Scientist: The target is an SDR family oxidoreductase from Proteus mirabilis: MLQCDINNDKSIHDFLDKLKAYANAIHILINNAGVIKDELFSAINISEFEYVIKTNLLGTCQFTKQLLLLLRSAEKATIINVASIAGIVPSIGQSNYSAAKAGIIGFTHTLAAELAGKGIRVNAVAPGMIESDMVKKVSRQVVRHIKSVIPLQRLGASAEVANTIVFLSSEASSYIVGQTLIVDGGMVMR

The starting nanobody, numbered sequentially rather than by an antibody scheme, is: EVQLLESGGGLVQPGGSLRLSCAASGRISGRNSMAWFRQAPGKERELVSEIARNGVTRYADSVKGRFTISRDNSKNTLYLQMNSLKPEDTAVYYCNAQLFLMVFRVQYWGQGTLVTVSS

Co-folded model of the target and the binder:
Amino acid sequence: MLQCDINNDKSIHDFLDKLKAYANAIHILINNAGVIKDELFSAINISEFEYVIKTNLLGTCQFTKQLLLLLRSAEKATIINVASIAGIVPSIGQSNYSAAKAGIIGFTHTLAAELAGKGIRVNAVAPGMIESDMVKKVSRQVVRHIKSVIPLQRLGASAEVANTIVFLSSEASSYIVGQTLIVDGGMVMR
Amino acid sequence: EVQLLESGGGLVQPGGSLRLSCAASGRISGRNSMAWFRQAPGKERELVSEIARNGVTRYADSVKGRFTISRDNSKNTLYLQMNSLKPEDTAVYYCNAQLFLMVFRVQYWGQGTLVTVSS
């Protein structure tokens, strides 16, 4: 396992040097890095806003750019960016995260158009409410309310998001380019 | 389940002070804010003060400089220090918590505590 801090140019270069010793091409890139510094906008520390944007958006863009030659070395490659429904609909207390994830969706659109002719498909997934340790710490009243407004009446499993990522990585999705697949149990329909 | 219980109300003379407390049972975690509202007889409930989880505060113009909101996240307790009280501050004071998860907002209200300011 190779470690990389996508906020740090030297860390990215060191990672690439090690990676090139093992591989001549990358067929699948999954950009799932993300940090959360949630707070109401009226109370947010601007440095935390900046940190979230740099990590979740700029870091993802920089990492993808540095891997582009390896992705082009594959006969076919795919990039899957993990966004969030917070980048599509309002998410109170997440102005920084929502901005970054909306930026990921826009990045996905344009990059998909640029790379399609080079054999690289680019798509995104936008998860909704997924089971996590964080959700287990929230009051049962809030959890019941959320379940009542999700059409499937339950939270999603991490495996359900992973299955969508696998589908977008495979030839089963070979004609899907530049799309954001919402995986949220029906909370957002469009 | 979150339940809010106010205390510290009472009868006080103009110019006096009171300290309100609101004990929260249950989990107030994640993205949230807490607030004090008040409702005088025959009037609509109005915001008095609000405090974010990280301690940033807001005050209604009518109470600025006289009231101080604070919270102790380790004890799940909200406070309102009320100084230089005026008859116009007479109201039932309500503790409020707003919890946010993704696109959802859930509010909780206490039962209220009466503050009476009169000679």

How does it sit?

Colleague: CDR3, from F100 to V106, lies against a largely hydrophobic surface including the target's I92, M129, V142 and I146. CDR1 and CDR2 reach more polar spots around its D38, E39 and K137. All structures and effects here are model predictions, and real binding may differ.

Scientist: Binder S29 hydrogen-bonds to the target's K137 backbone, and F100 rests on its L40 and I92. Are S29L and F100W likely to make the binder stickier?

Colleague: No, likely less sticky. No reliable pose emerges. Losing the hydroxyl or enlarging the ring could be responsible.

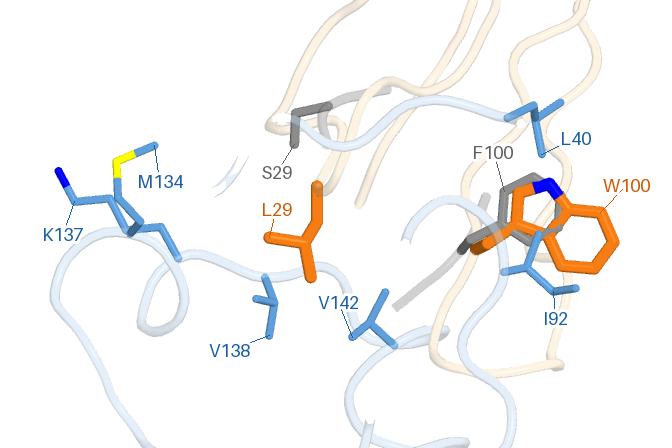
F100W and S29L near target L40, I92 and K137, with old side chains gray, new ones orange and target residues blue. Each close-up shows one of several predicted models, with close polar atoms joined by dashes; a bond that most other predictions lack is treated as absent in the text.

Scientist: Binder R27 touches target K137, R31 forms a salt bridge with D38 amid several hydrogen bonds, and Y108 bonds to S139 and Q141. Do R27Y, R31K and Y108K hurt binding?

Colleague: Yes, predicted binding suffers, and the pose is uncertain. Lysine keeps arginine's charge but offers fewer hydrogen bonds, which may contribute.

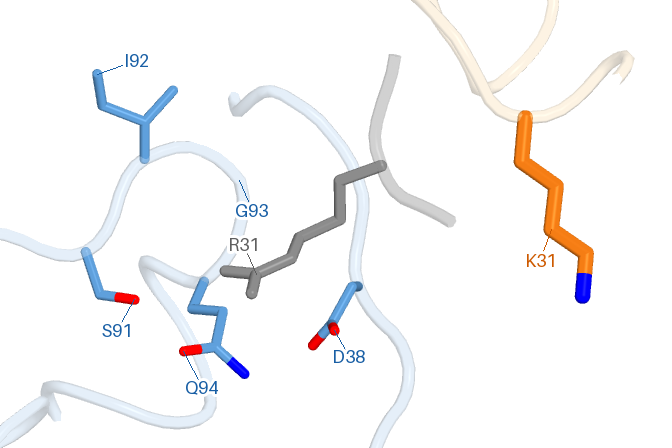
R31K overlaid on the parent's pose, near target D38, S91 and Q94.

Scientist: Binder L101 lies against target M129, V142 and I146. I'm curious whether L101T, with S29T and Y108F at those hydrogen-bonding positions, holds the target more firmly.

Colleague: No, less firmly in the model, with no dependable placement. Threonine may be too small and polar for that patch, though Y108F also removes a hydroxyl.

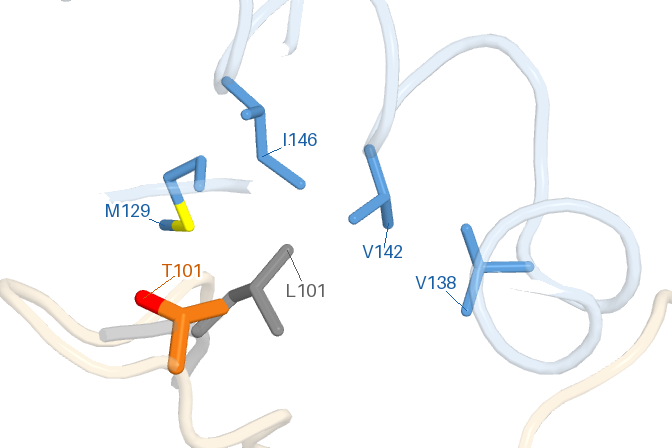
L101T beside target M129, V142 and I146.

Scientist: Are N54S, R105H and Y108I likely to add stickiness? N54 touches target E39 and bonds to the A43 backbone, R105 has no steady partner, and Y108 bonds as before.

Colleague: Yes, likely stickier, so this becomes the parent. S54 meets target N45, H105 rests on I92, and I108 grazes K137. The pose shifts, and binder S33 gains a hydrogen bond to target E39, so the benefit may come from reseating the whole interface.

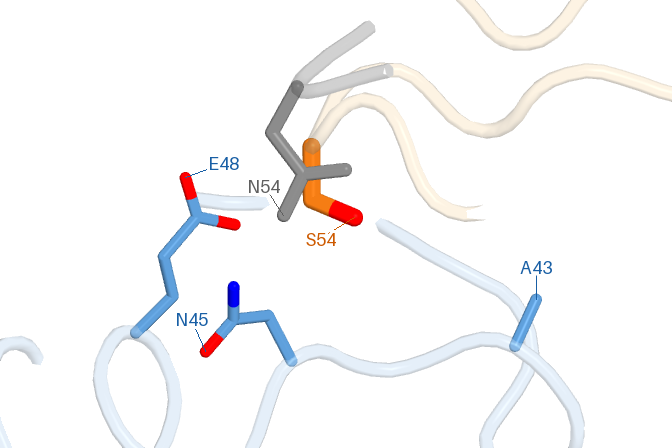
N54S near target A43, N45 and E48, with the old binder overlaid on the new pose.

Scientist: Binder R31 now lacks a steady contact, F104 sits against target M129, I146, V149 and M187, and H105 against I92. Do R31Y, F104P and H105Y hurt?

Colleague: Yes, predicted binding falls sharply, without a trustworthy pose. Proline removes a ring and constrains the backbone, but either tyrosine could share the blame.

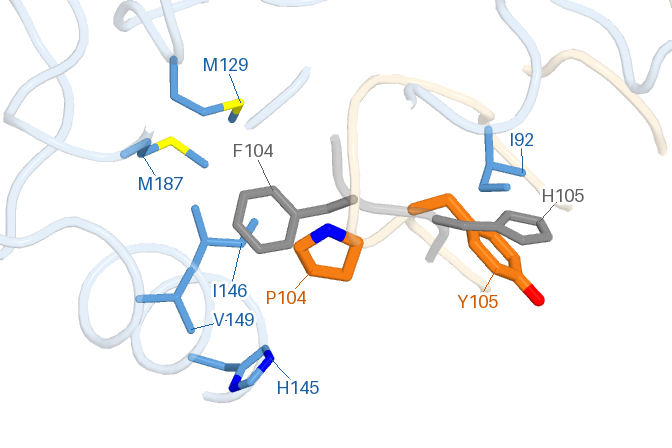
F104P and H105Y overlaid on the parent's pose, near target I92, I146 and M187.

Scientist: Binder R53 pairs with target E48 and bonds to the K37 and D38 backbone, S54 touches N45, and L99 touches K137. Would R53K, S54R and L99Y give a firmer hold?

Colleague: No, a far weaker one is expected, and the placement is unresolved. Lysine may be unable to reproduce arginine's network, and the other two substitutions add bulk.

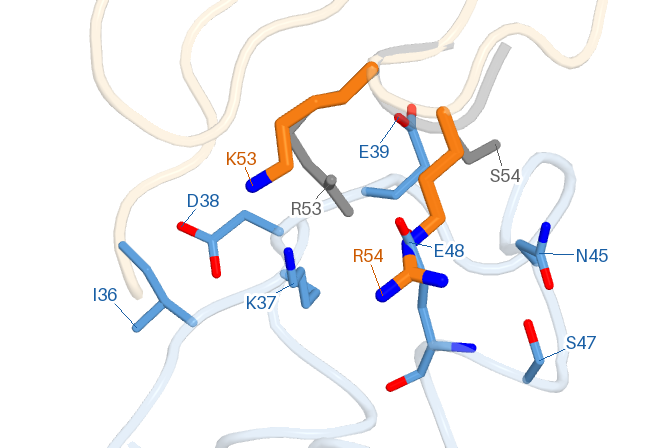
R53K and S54R overlaid on the parent's pose, near target K37, N45 and E48.

Scientist: Binder A52 touches target E39, R58 skims S42, and V106 contacts V138 and V142. Are A52G, R58N and V106F likely to make it stickier?

Colleague: Yes, likely much stickier, and this is the new parent. F106 spans target V142, H145 and I146, while G52 makes only slight contact. N58 bonds to the target's S42 backbone, and binder E50 also bonds to S42. Broader helix coverage and a closer CDR2 fit could both contribute.

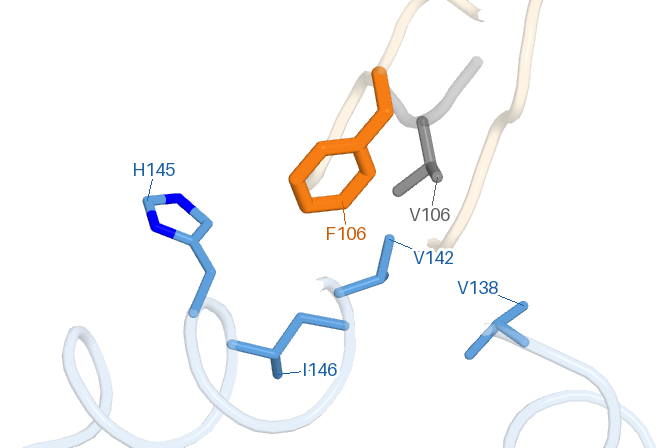
V106F beside target V142, H145 and I146.

Scientist: Binder M102 touches target G128 and M129 and bonds through its backbone to S91, while I108 has no steady contact. Do M102S and I108Y hurt?

Colleague: No, they are predicted to help, and both carry forward. S102 keeps the backbone bond, and the restored Y108 brushes target V142. Binder L99 gains contact with V142 and V103 with A86, so perhaps the smaller serine lets the loop settle.

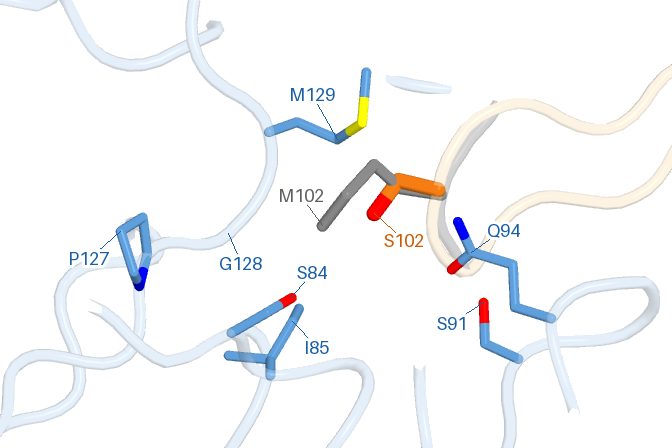
M102S near target S91, G128 and M129.

Scientist: Binder S33 bonds to target E39 and touches L40, and G52 grazes E39 and A43. I wonder whether S33Y and G52K bind more firmly.

Colleague: No, far less firmly, by prediction. Y33 keeps L40 but loses the E39 bond. K52 reaches the target's S42 backbone, yet binder E50 loses its bond to S42. This corner probably has little room for large side chains.

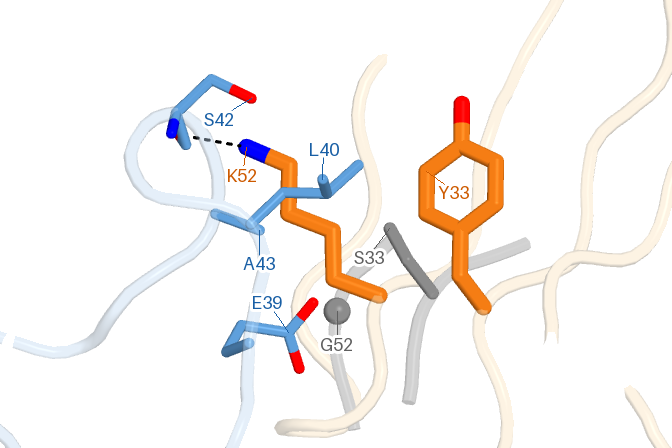
G52K and S33Y near target E39, L40, S42 and A43.

Scientist: Are R27K, F104P and Y108V likely to add stickiness? R27 skims target K136, K137 and S139, F104 occupies its hydrophobic patch, and Y108 brushes V142.

Colleague: No, likely less sticky. K27 touches target K137 and V138, and V108 has no steady partner. P104 keeps the same neighbours as phenylalanine, so the contacts don't clearly explain the drop.

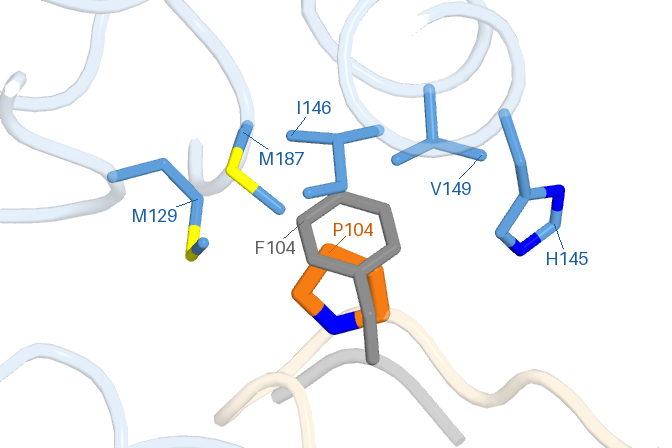
F104P among target M129, I146, V149 and M187.

Scientist: Binder S102 has its backbone bond to target S91, and F106 covers V142, H145 and I146. Do S102K and F106E hurt?

Colleague: Yes, modelled binding weakens. K102 keeps the bond and touches target M129. E106 bonds to H145 but gives up the ring's packing, probably a poor trade on a mostly nonpolar surface.

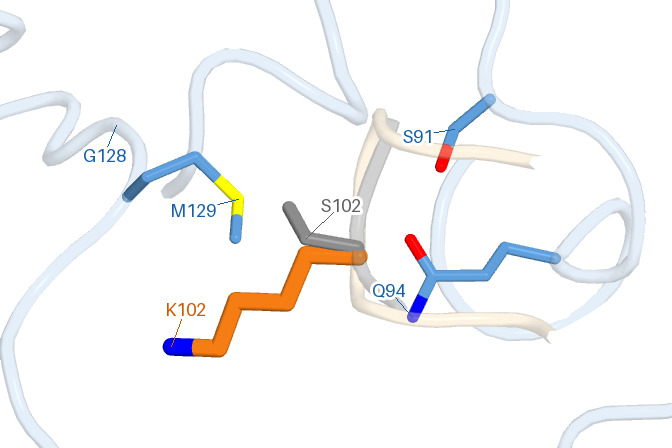
S102K near target S91 and M129.

Scientist: Binder L99 touches target V142, and V103 contacts I85, A86 and S91. I'm curious whether L99Q and V103I tighten the hold.

Colleague: No, it is expected to be about as firm, so the parent stays. I103 also reaches target V89 and M187, while Q99 only skims V138 and V142. A gain and a loss may cancel.

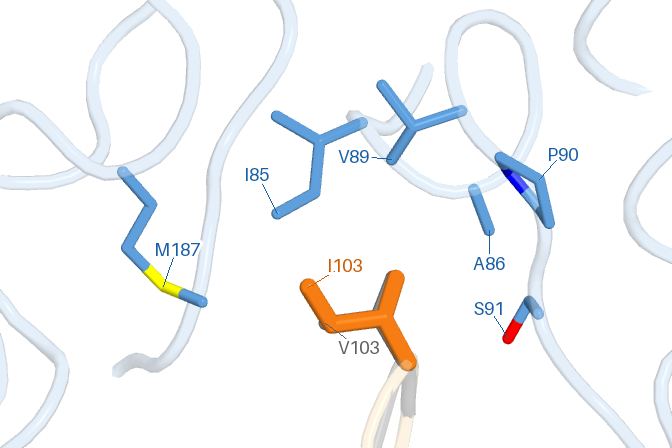
V103I near target I85, V89 and M187.

Scientist: Are S33D and F106T likely to make it stickier? S33 bonds to target E39, and F106 covers the V142 helix.

Colleague: No, likely much less sticky. D33 puts a negative charge beside target E39, and T106 hardly reaches H145. Repulsion and lost packing are both plausible causes.

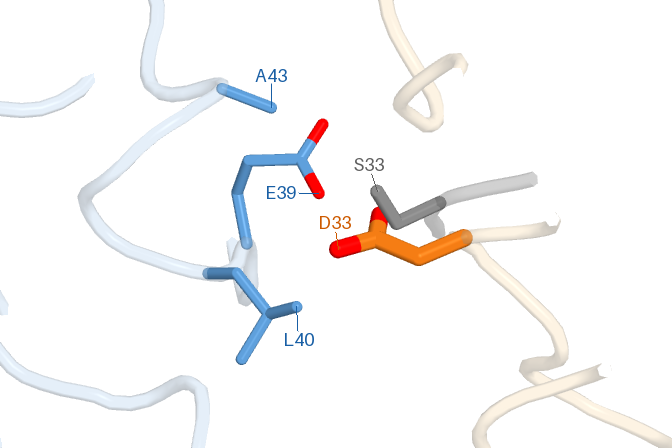
S33D beside target E39 and L40.

Scientist: Binder F100 contacts target D38 through L40, plus I92 and G93. L101 touches M134 and V138, and F104 reaches V149 and M187. Do F100V, L101D and F104L hurt?

Colleague: Yes, badly, in the prediction. V100 retains only target I92 and G93, L104 touches just M129 and V142, and D101 sits near the like-charged D38. Shrinking two rings while adding repulsion probably undermines the core.

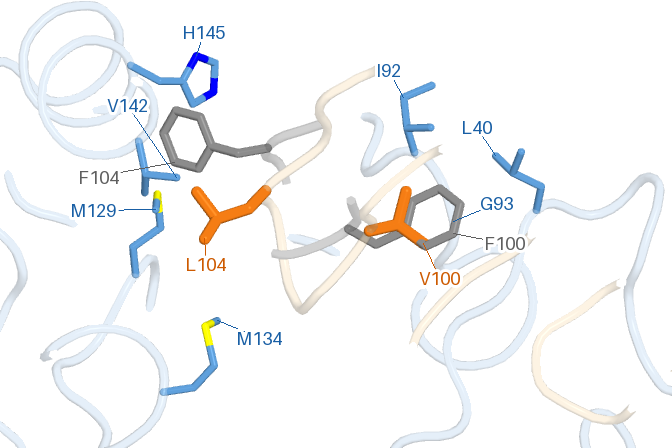
F100V and F104L near target L40, I92, M129 and V142.

Scientist: With F100 between target L40 and I92, and Y108 brushing V142, would F100Y and Y108A hold more firmly?

Colleague: No, less firmly, as computed. Y100 keeps its neighbours and adds a bond to the target's L40 backbone. A108 has no steady contact, and binder L99 loses V142. Y108 might support the loop, but this pair cannot establish that.

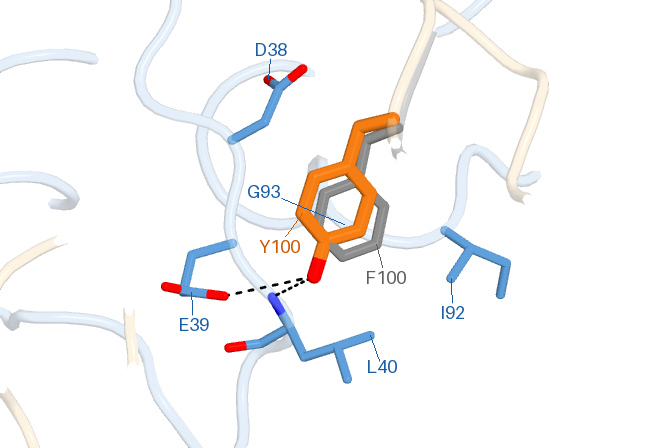
F100Y near target D38, L40 and I92.

Scientist: Binder S29 has no steady contact now, and Q98 touches target L40. Are S29D and Q98R likely to add stickiness?

Colleague: No, likely unchanged, and the parent stays. D29 remains unengaged and R98 still touches L40, so neither charge appears to find a partner.

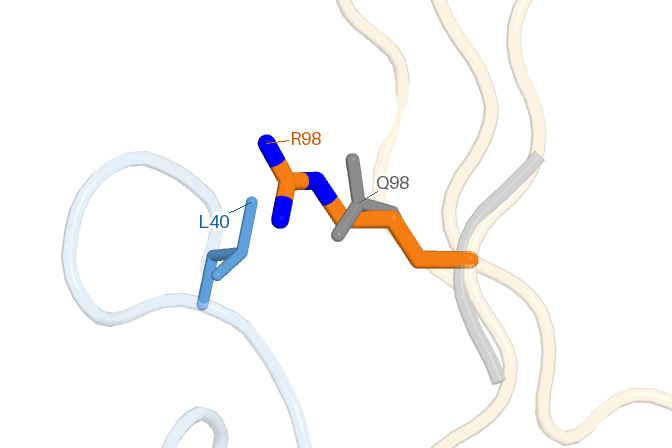
Q98R beside target L40.

Scientist: Binder N32 bonds to the target's D38 backbone, L101 touches M134 and V138, and F104 lies on M129 and I146. Do N32K, L101Y and F104Y hurt?

Colleague: No, predicted binding is essentially unchanged. K32 loses its contacts, while Y101 spreads across target M129, M134, V135 and I146, and Y104 bonds to H145. The new contacts may offset the loss.

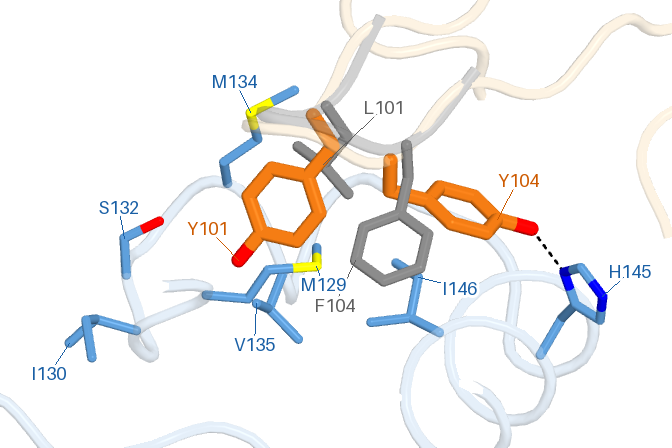
L101Y and F104Y near target M129, M134, H145 and I146.

Scientist: Which candidate comes out best overall?

Colleague: The parent carrying A52G, N54S, R58N, M102S, R105H and V106F, with Y108 restored. It is predicted to bind far better than the start, with a confidently modelled interface: EVQLLESGGGLVQPGGSLRLSCAASGRISGRNSMAWFRQAPGKERELVSEIGRSGVTNYADSVKGRFTISRDNSKNTLYLQMNSLKPEDTAVYYCNAQLFLSVFHFQYWGQGTLVTVSS

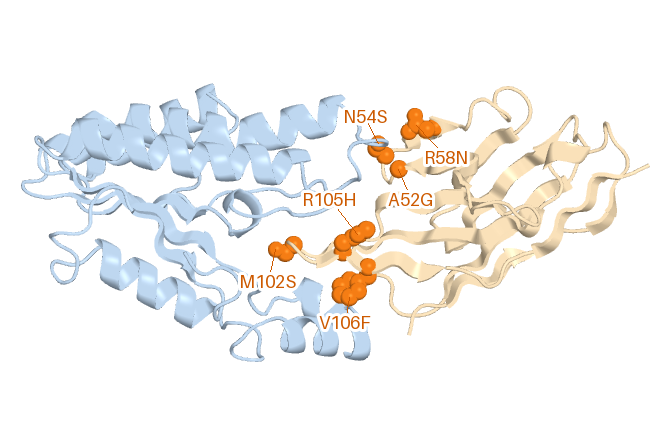
The final complex, target pale blue and binder pale orange, with side chains that differ from the start as orange spheres.

Scientist: So what does this target want?

Colleague: The predictions favor a hydrophobic CDR3, with aromatic rings at binder 100 against target L40 and I92, at 104 against M129 and I146, and at 106 along the V142 helix. Positions 101 and 103 suit nonpolar bulk, while serine suffices for the backbone bond at 102.

Around target E39 to E48, they favor small residues at binder 33, 52 and 54, arginine at 53 for its salt bridge, and asparagine at 58 to bond with S42. They disfavor crowding that corner, placing acids near target D38 and E39, and replacing the CDR3 rings with small or charged side chains. Since every candidate combines substitutions, these individual preferences remain inferences.